# Antibody design against a DUF2185 domain-containing protein

The target was a DUF2185 domain-containing protein from Sphingobium terrigena.

Target sequence (residues cited without a prefix): MSWIFDQAPNVACIADRSIMDGRPVLTVAHYEDDHSWAFLDGSLFDPADALVVAMSEVVDRHPDLAEVADLPSGWSATRIAKGQPWLRLKDE

Starting Fv (heavy chain H: and light chain L:, each numbered sequentially): VH: EVQLVESGGGLIQPGGSLRLSCAASGLTLSNRLTHWVRQAPGKGLEWVSVLSQDGVAYYADSVKGRFTISRNNSKNTLYLQMNSLRAEDTAIYYCARDFHIALGSWGQGTLVTVSS VL: DIQMTQSPSSVSASVGDRVTITCRASQGIYNFLAWYQQKPGKAPQLLIYAADTLESGVPPRFSGSGSGTDFTLTITSLQPEDFASYYCQQVYRIVPITFGGGTKVEIK

This is the structural model for those sequences.
Amino acid sequence: MSWIFDQAPNVACIADRSIMDGRPVLTVAHYEDDHSWAFLDGSLFDPADALVVAMSEVVDRHPDLAEVADLPSGWSATRIAKGQPWLRLKDE
Amino acid sequence: EVQLVESGGGLIQPGGSLRLSCAASGLTLSNRLTHWVRQAPGKGLEWVSVLSQDGVAYYADSVKGRFTISRNNSKNTLYLQMNSLRAEDTAIYYCARDFHIALGSWGQGTLVTVSS
Amino acid sequence: DIQMTQSPSSVSASVGDRVTITCRASQGIYNFLAWYQQKPGKAPQLLIYAADTLESGVPPRFSGSGSGTDFTLTITSLQPEDFASYYCQQVYRIVPITFGGGTKVEIK
Repeated sequence: MSWIFDQAPNVACIADRSIMDGRPVLTVAHYEDDHSWAFLDGSLFDPADALVVAMSEVVDRHPDLAEVADLPSGWSATRIAKGQPWLRLKDE
Repeated sequence: EVQLVESGGGLIQPGGSLRLSCAASGLTLSNRLTHWVRQAPGKGLEWVSVLSQDGVAYYADSVKGRFTISRNNSKNTLYLQMNSLRAEDTAIYYCARDFHIALGSWGQGTLVTVSS
Repeated sequence: DIQMTQSPSSVSASVGDRVTITCRASQGIYNFLAWYQQKPGKAPQLLIYAADTLESGVPPRFSGSGSGTDFTLTITSLQPEDFASYYCQQVYRIVPITFGGGTKVEIK
């Protein structure tokens, strides 16, 4: 119920169309310079299939994203499947 | 400090080719969407191309098949290869990078003039 | 593609005037709209993102408003350095991103 991300629920983020359609989020990026987020299905990022949506639209659909809400800016997190551990890597 | 510096513009005849470069410092280009945007003299802004973090590219219809966007990650440099240039390609070409889900970083631009 | 209709195409105003620029999207884009300022001979610079949020260093006389299809940029007290062209841009669809036609603000 409580919101735990650094960006407010109505702030824009980038999401793959597939995760808005129910596929699990497998890659998350938290960008260092603007603190924006991207939520991706783990395939190659295709800008034509990307959506700009509010943070809450993604997080409400994918409540397991609470597991990475503490991801520092400048880091990414990936997992091989829903329910599997996240691997966190500093972006460079 | 974020900096984008375009180069490679010049005067070219129709049908010719040029390669534009956009060297970045203070940010890693492969982490965000990057774009080319052009502006014909006295005219508005026109989107040309986008390259994703994973190298997936799209183009405006007016340049599709003639222009190719690419990136060299080790040099942190974005490119625009422009072939079969036409008079209507005359413009200042800017590279721009995503920031706040907008074009938050722009280079100074490089002028391309296509004239007989 | 999402068409952005910007008006007026130009405005002549005096220092101290209130200037209003409008931008209309051909479909709903929520608040995913940016405004840019371009001074003569310079690259565009981000002025406002998310329709109403000022970029760092932007003077408070600038404000943005709107959501859905109708958006407004307001300069509440025009200064000589505000003599520039202004562009809106939708970022709701990334392929392609699209710009308004621009508004040139001239000092009377």

All structures and binding outcomes described here were computed, and none was measured.

## H:Q53P and H:A102S

Predicted affinity rose with H:Q53P in CDR-H2 and H:A102S in CDR-H3. The glutamine had hydrogen-bonded to the target's Y31 and rested against F45, while proline kept only the F45 contact. Neither residue at H:102 engaged the target steadily. Proline may have stiffened its loop in a useful shape, but the contacts did not explain the gain or reveal which replacement supplied it. Both entered the working design.

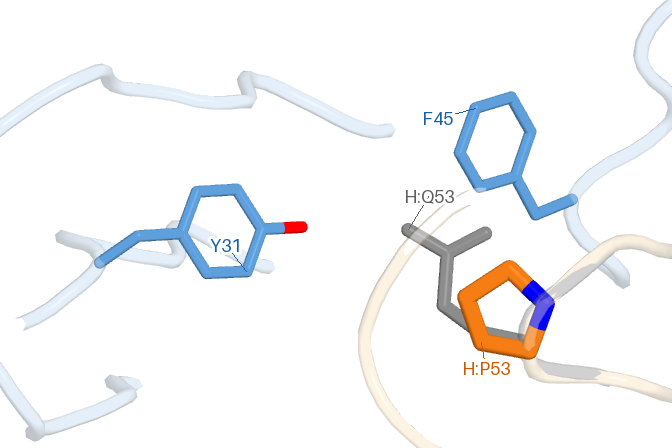
H:Q53P beside Y31 and F45, with the old side chain in gray, the new one in orange and target residues in blue. Each close-up shows one of several predicted models, with close polar atoms joined by dashes; only those that persist from model to model count as bonds in the text.

## L:F32K and L:R93F

Combining L:F32K in CDR-L1 with L:R93F in CDR-L3 gave a far poorer predicted binder. L:F32 had covered A12, V52 and V53, a nonpolar patch on the target's strands. The variant bound in a different pose, with lysine forming a salt bridge to D34. L:F93 met N10 and V11, replacing an arginine that had sat near the like-charged R17. These new contacts apparently could not make up for the original arrangement, and the pair was dropped.

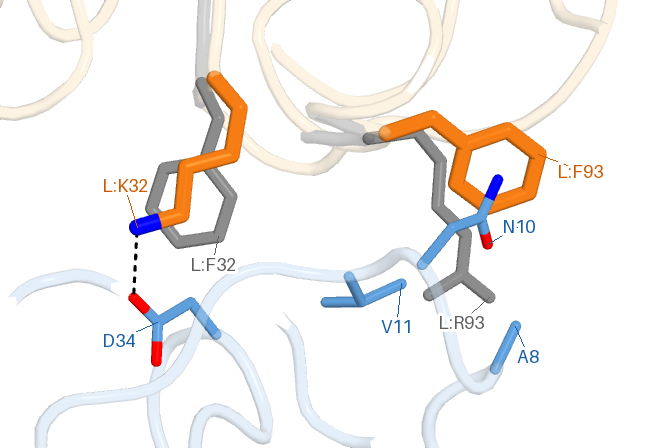
L:F32K and L:R93F with target A8, N10, V11 and D34, the earlier binder superimposed on the variant's pose.

## H:L33N, H:D54T and H:V56I

The modelled interface deteriorated with H:L33N in CDR-H1 plus H:D54T and H:V56I in CDR-H2. Threonine and isoleucine preserved their predecessors' contacts along L44 to P47. Asparagine still met F45 but lost leucine's contact with P47. A polar amide is a poor partner for those nonpolar rings, which made H:L33N the likeliest cause, although it was not tested alone. None was kept.

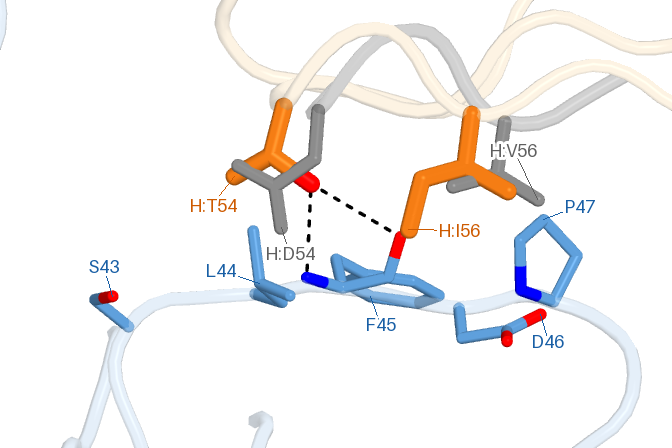
H:V56I and H:D54T alongside target S43, L44, F45, D46 and P47.

## H:I101S

With H:I101S alone in CDR-H3, predicted affinity fell. Isoleucine had spanned the strand residues A12, I14 and V52, whereas the small, polar serine reached only V52. A new backbone-to-backbone hydrogen bond between L:Y92 and V52 seemingly did not repay the lost hydrophobic packing. The working design retained isoleucine.

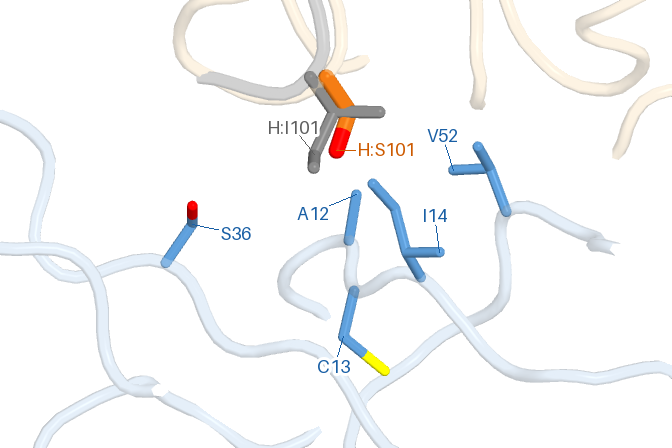
H:I101S among target A12, C13, I14, S36 and V52.

## H:N31T and H:H100R

Predicted affinity decreased when H:N31T in CDR-H1 accompanied H:H100R in CDR-H3. The backbone of H:N31 had hydrogen-bonded to Y31, while threonine only grazed Y31 and D91. Arginine preserved the backbone hydrogen bond from H:100 to D34 but lacked histidine's packing there. Either loss could have contributed, and the variant was set aside.

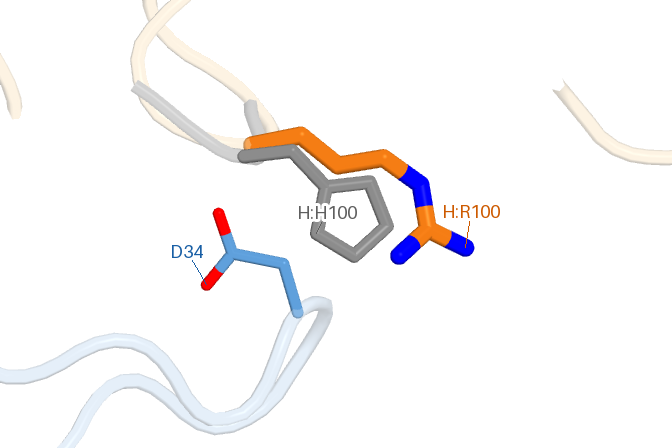
H:H100R next to target D34.

## H:D98N and L:I94L

H:D98N in CDR-H3 and L:I94L in CDR-L3 left predicted affinity essentially unchanged. The aspartate had only brushed I14, and asparagine made no lasting contact. Leucine settled against V52, where isoleucine had skimmed P47 and A50 instead. Meanwhile, H:V50 lost contact with P47 and H:S52 stopped packing against F45. The gains and losses may have cancelled, and the working design stayed as it was.

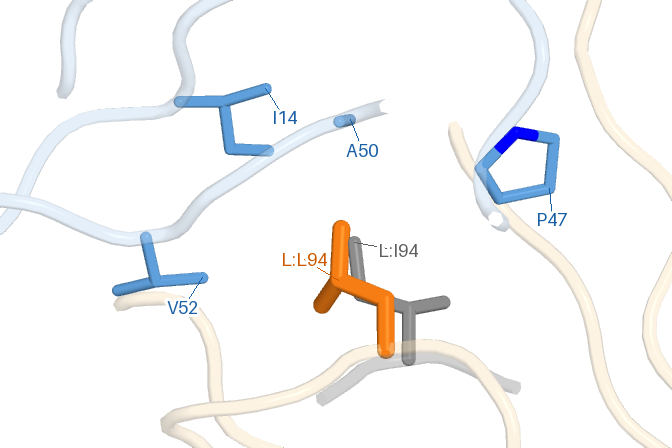
L:I94L with target I14, P47, A50 and V52.

## H:R32G and H:I101F

Predicted affinity fell sharply with H:R32G in CDR-H1 and H:I101F in CDR-H3. The variant could not be placed reliably, so only the old contacts offered clues. H:R32 had formed salt bridges with D33 and D34, hydrogen-bonded to S36 and leaned on Y31, all roles requiring a side chain that glycine lacks. Phenylalanine may also have been too bulky for isoleucine's place against A12, I14 and V52. Both were discarded.

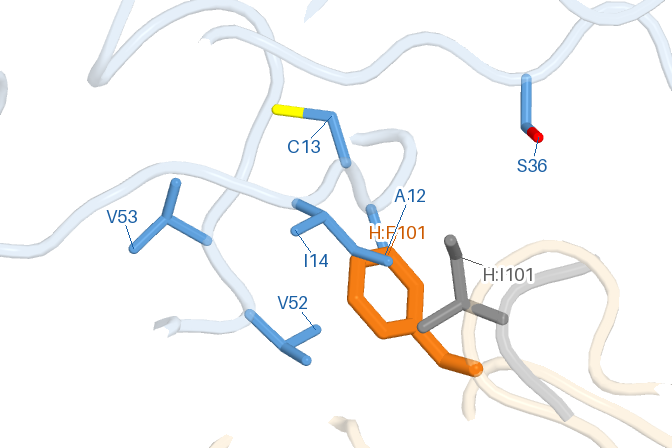
H:I101F overlaid on the earlier pose, with target A12, C13, I14, S36, V52 and V53.

## H:S52M and H:H100K

The variant carrying H:S52M in CDR-H2 and H:H100K in CDR-H3 was a much poorer predicted binder. Serine had fitted against F45 and P47 and hydrogen-bonded to the F45 backbone, while histidine had lain against D34. Methionine is longer and has no hydroxyl, so it plausibly crowded a snug site. With no dependable pose, its effect could not be separated from that of lysine. Neither was adopted.

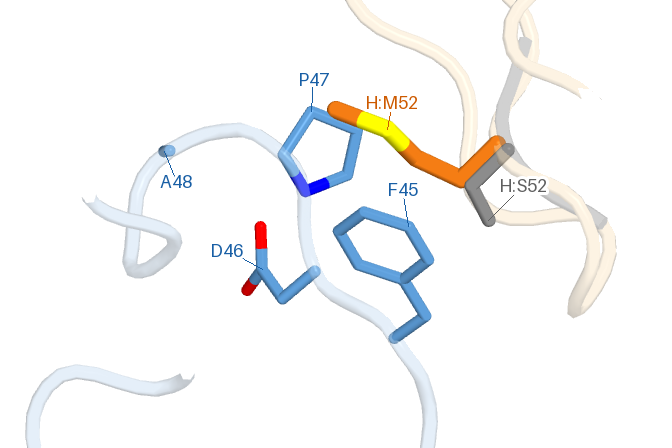
H:S52M overlaid on the earlier pose, with target F45, D46, P47 and A48.

## L:Y30S

The single replacement L:Y30S in CDR-L1 increased predicted affinity. Neither tyrosine nor serine made steady contact with the target, so the gain belonged to this replacement but had no direct explanation at the interface. An indirect effect on the loop carrying L:F32 was one possibility. Serine joined the working design.

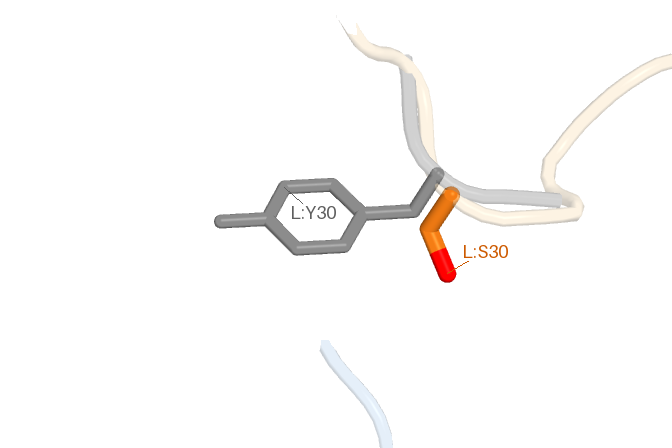
L:Y30S, with no target residue near enough to be drawn.

## H:H100R and L:E55Q

The modelled interface deteriorated greatly with H:H100R in CDR-H3 and L:E55Q in CDR-L2. Like histidine, arginine lay against D34 and hydrogen-bonded to it through its own backbone. L:55 had no persistent target contact before or after. The contacts did not account for so large a decline, and the working design was unchanged.

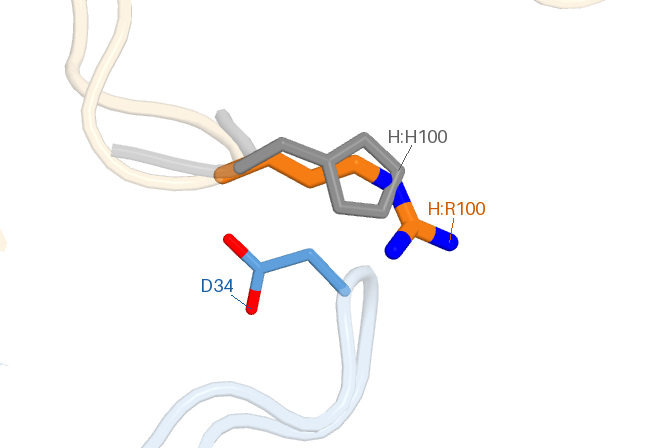
H:H100R and the target's D34.

## H:D54I and H:R97D

H:D54I in CDR-H2 together with H:R97D in CDR-H3 decreased predicted affinity steeply. H:D54 had rested on L44 and hydrogen-bonded to the F45 backbone, and H:R97 had formed a salt bridge with D33. No trustworthy pose emerged for the variant. Reversing a charge that faced the acidic loop probably introduced repulsion, though isoleucine may have added its own cost. The pair was rejected.

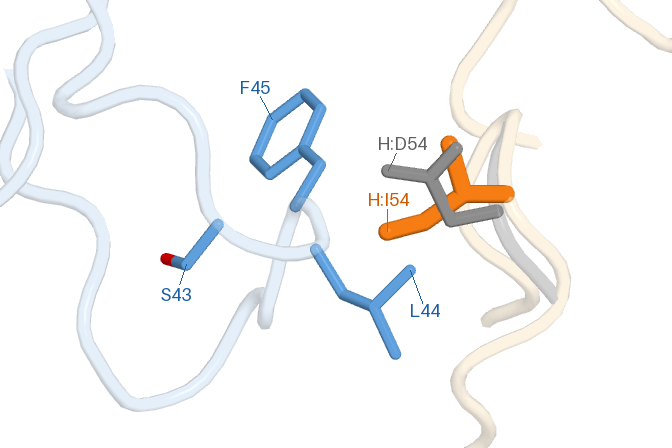
H:D54I overlaid on the earlier pose, with target S43, L44 and F45.

## H:S52N, L:F32R and L:Y92I

A far poorer predicted binder resulted from H:S52N in CDR-H2, L:F32R in CDR-L1 and L:Y92I in CDR-L3. Its placement on the target was uncertain. L:Y92 had made only glancing contact with V52, but the other replacements removed the serine fitted against F45 and P47 and the ring covering A12, V52 and V53. This echoed the earlier variants that enlarged H:52 or put a charge at L:32, again without isolating either. None was carried forward.

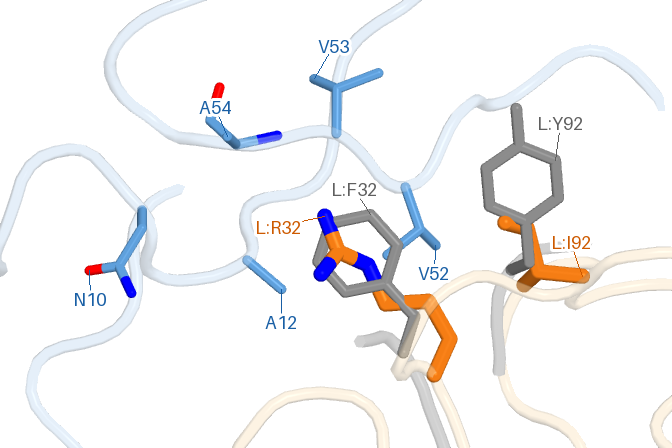
L:F32R and L:Y92I with target N10, A12, V52, V53 and A54.

## H:R97L and L:Y92H

Predicted affinity fell a long way with H:R97L in CDR-H3 and L:Y92H in CDR-L3. Leucine gave up the salt bridge to D33 and found no steady partner. In addition, H:R32 lost its hydrogen bond to S36, and H:V56 its contact with L44. Histidine did hydrogen-bond to the backbone of V52, a residue tyrosine had merely grazed, and L:I94 gained packing against P47. Both variants lacking H:R97 fared badly, suggesting that its charge mattered more than such gains. Neither replacement was retained.

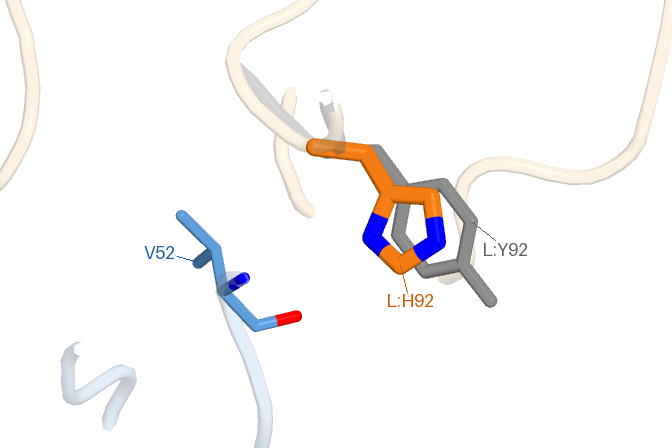
L:Y92H beside target V52.

## H:L33V

On its own, H:L33V in CDR-H1 made the modelled interface deteriorate severely. The shorter valine still touched F45 but no longer reached P47. The losses extended to the packing of H:V50 against P47 and H:S52 against F45, and to the hydrogen bond from H:R32 to S36. New contacts from H:L27 to D33 and H:N31 to Y31 did not compensate. Asparagine had also lost P47, so the site appeared to need leucine's reach and shape, beyond simple hydrophobicity. Leucine stayed.

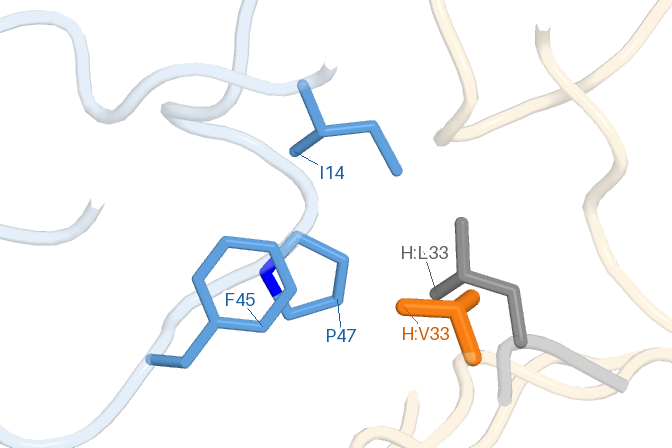
H:L33V with target I14, F45 and P47.

## H:Y58S, H:H100R and L:E55Q

The modelled interface improved with H:Y58S in CDR-H2, H:H100R in CDR-H3 and L:E55Q in CDR-L2. Tyrosine had hydrogen-bonded to D46 and lain across D46, P47 and A48, whereas serine only brushed D46 and A48. Arginine kept histidine's contacts with D34 and added hydrogen bonds to Q7 and the D34 backbone. L:55 still had no steady target contact. Elsewhere, H:V56 gained F45, H:I101 gained C13 and H:F99 lost D33.

The same working design had become a far poorer predicted binder with only H:H100R and L:E55Q, so H:Y58S made the difference in this combination. Removing the large ring may have let the Fv settle where arginine could bond more fully, although H:Y58S was never tried alone. All three were kept.

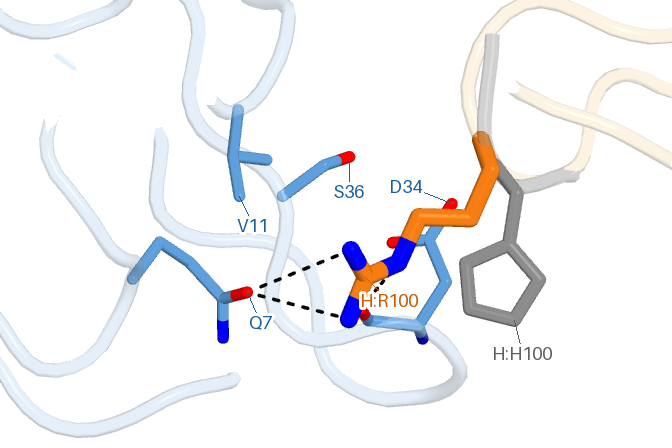
H:H100R with target Q7, V11, D34 and S36.

## The final design

The best design carried H:Q53P, H:Y58S, H:H100R, H:A102S, L:Y30S and L:E55Q. It was a far better predicted binder than the starting Fv, and its interface was modelled with confidence.

Final sequence: VH: EVQLVESGGGLIQPGGSLRLSCAASGLTLSNRLTHWVRQAPGKGLEWVSVLSPDGVASYADSVKGRFTISRNNSKNTLYLQMNSLRAEDTAIYYCARDFRISLGSWGQGTLVTVSS VL: DIQMTQSPSSVSASVGDRVTITCRASQGISNFLAWYQQKPGKAPQLLIYAADTLQSGVPPRFSGSGSGTDFTLTITSLQPEDFASYYCQQVYRIVPITFGGGTKVEIK

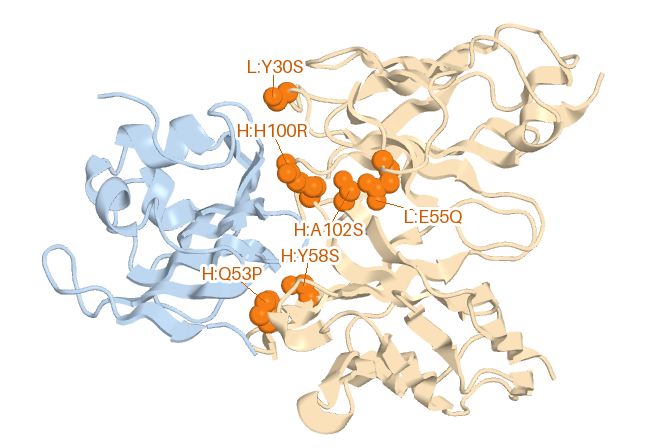
The whole final complex, with the target in pale blue, the binder in pale orange and side chains that differ from the start as orange spheres.

## What this target wants from a binder

The predictions favored positive charge facing the acidic D33 and D34 loop, supplied by H:R32 and H:R97. Every variant that removed either arginine was a far poorer predicted binder, though each also carried another replacement.

They also favored closely fitted hydrophobic side chains: leucine at H:33 against F45 and P47, and isoleucine at H:101 against A12, C13, I14 and V52. Single replacements supported both choices. Evidence from combined replacements pointed to phenylalanine at L:32 over the nonpolar strands, and to a small hydrogen-bonding serine at H:52 beside the F45 backbone.

Predicted gains came from around these anchors, through L:Y30S alone, H:Q53P with H:A102S, and H:H100R with L:E55Q only when H:Y58S accompanied them. The models argued against shortening H:33, making H:101 small and polar, enlarging H:52, placing a positive charge at L:32, or removing the salt bridges to the acidic loop.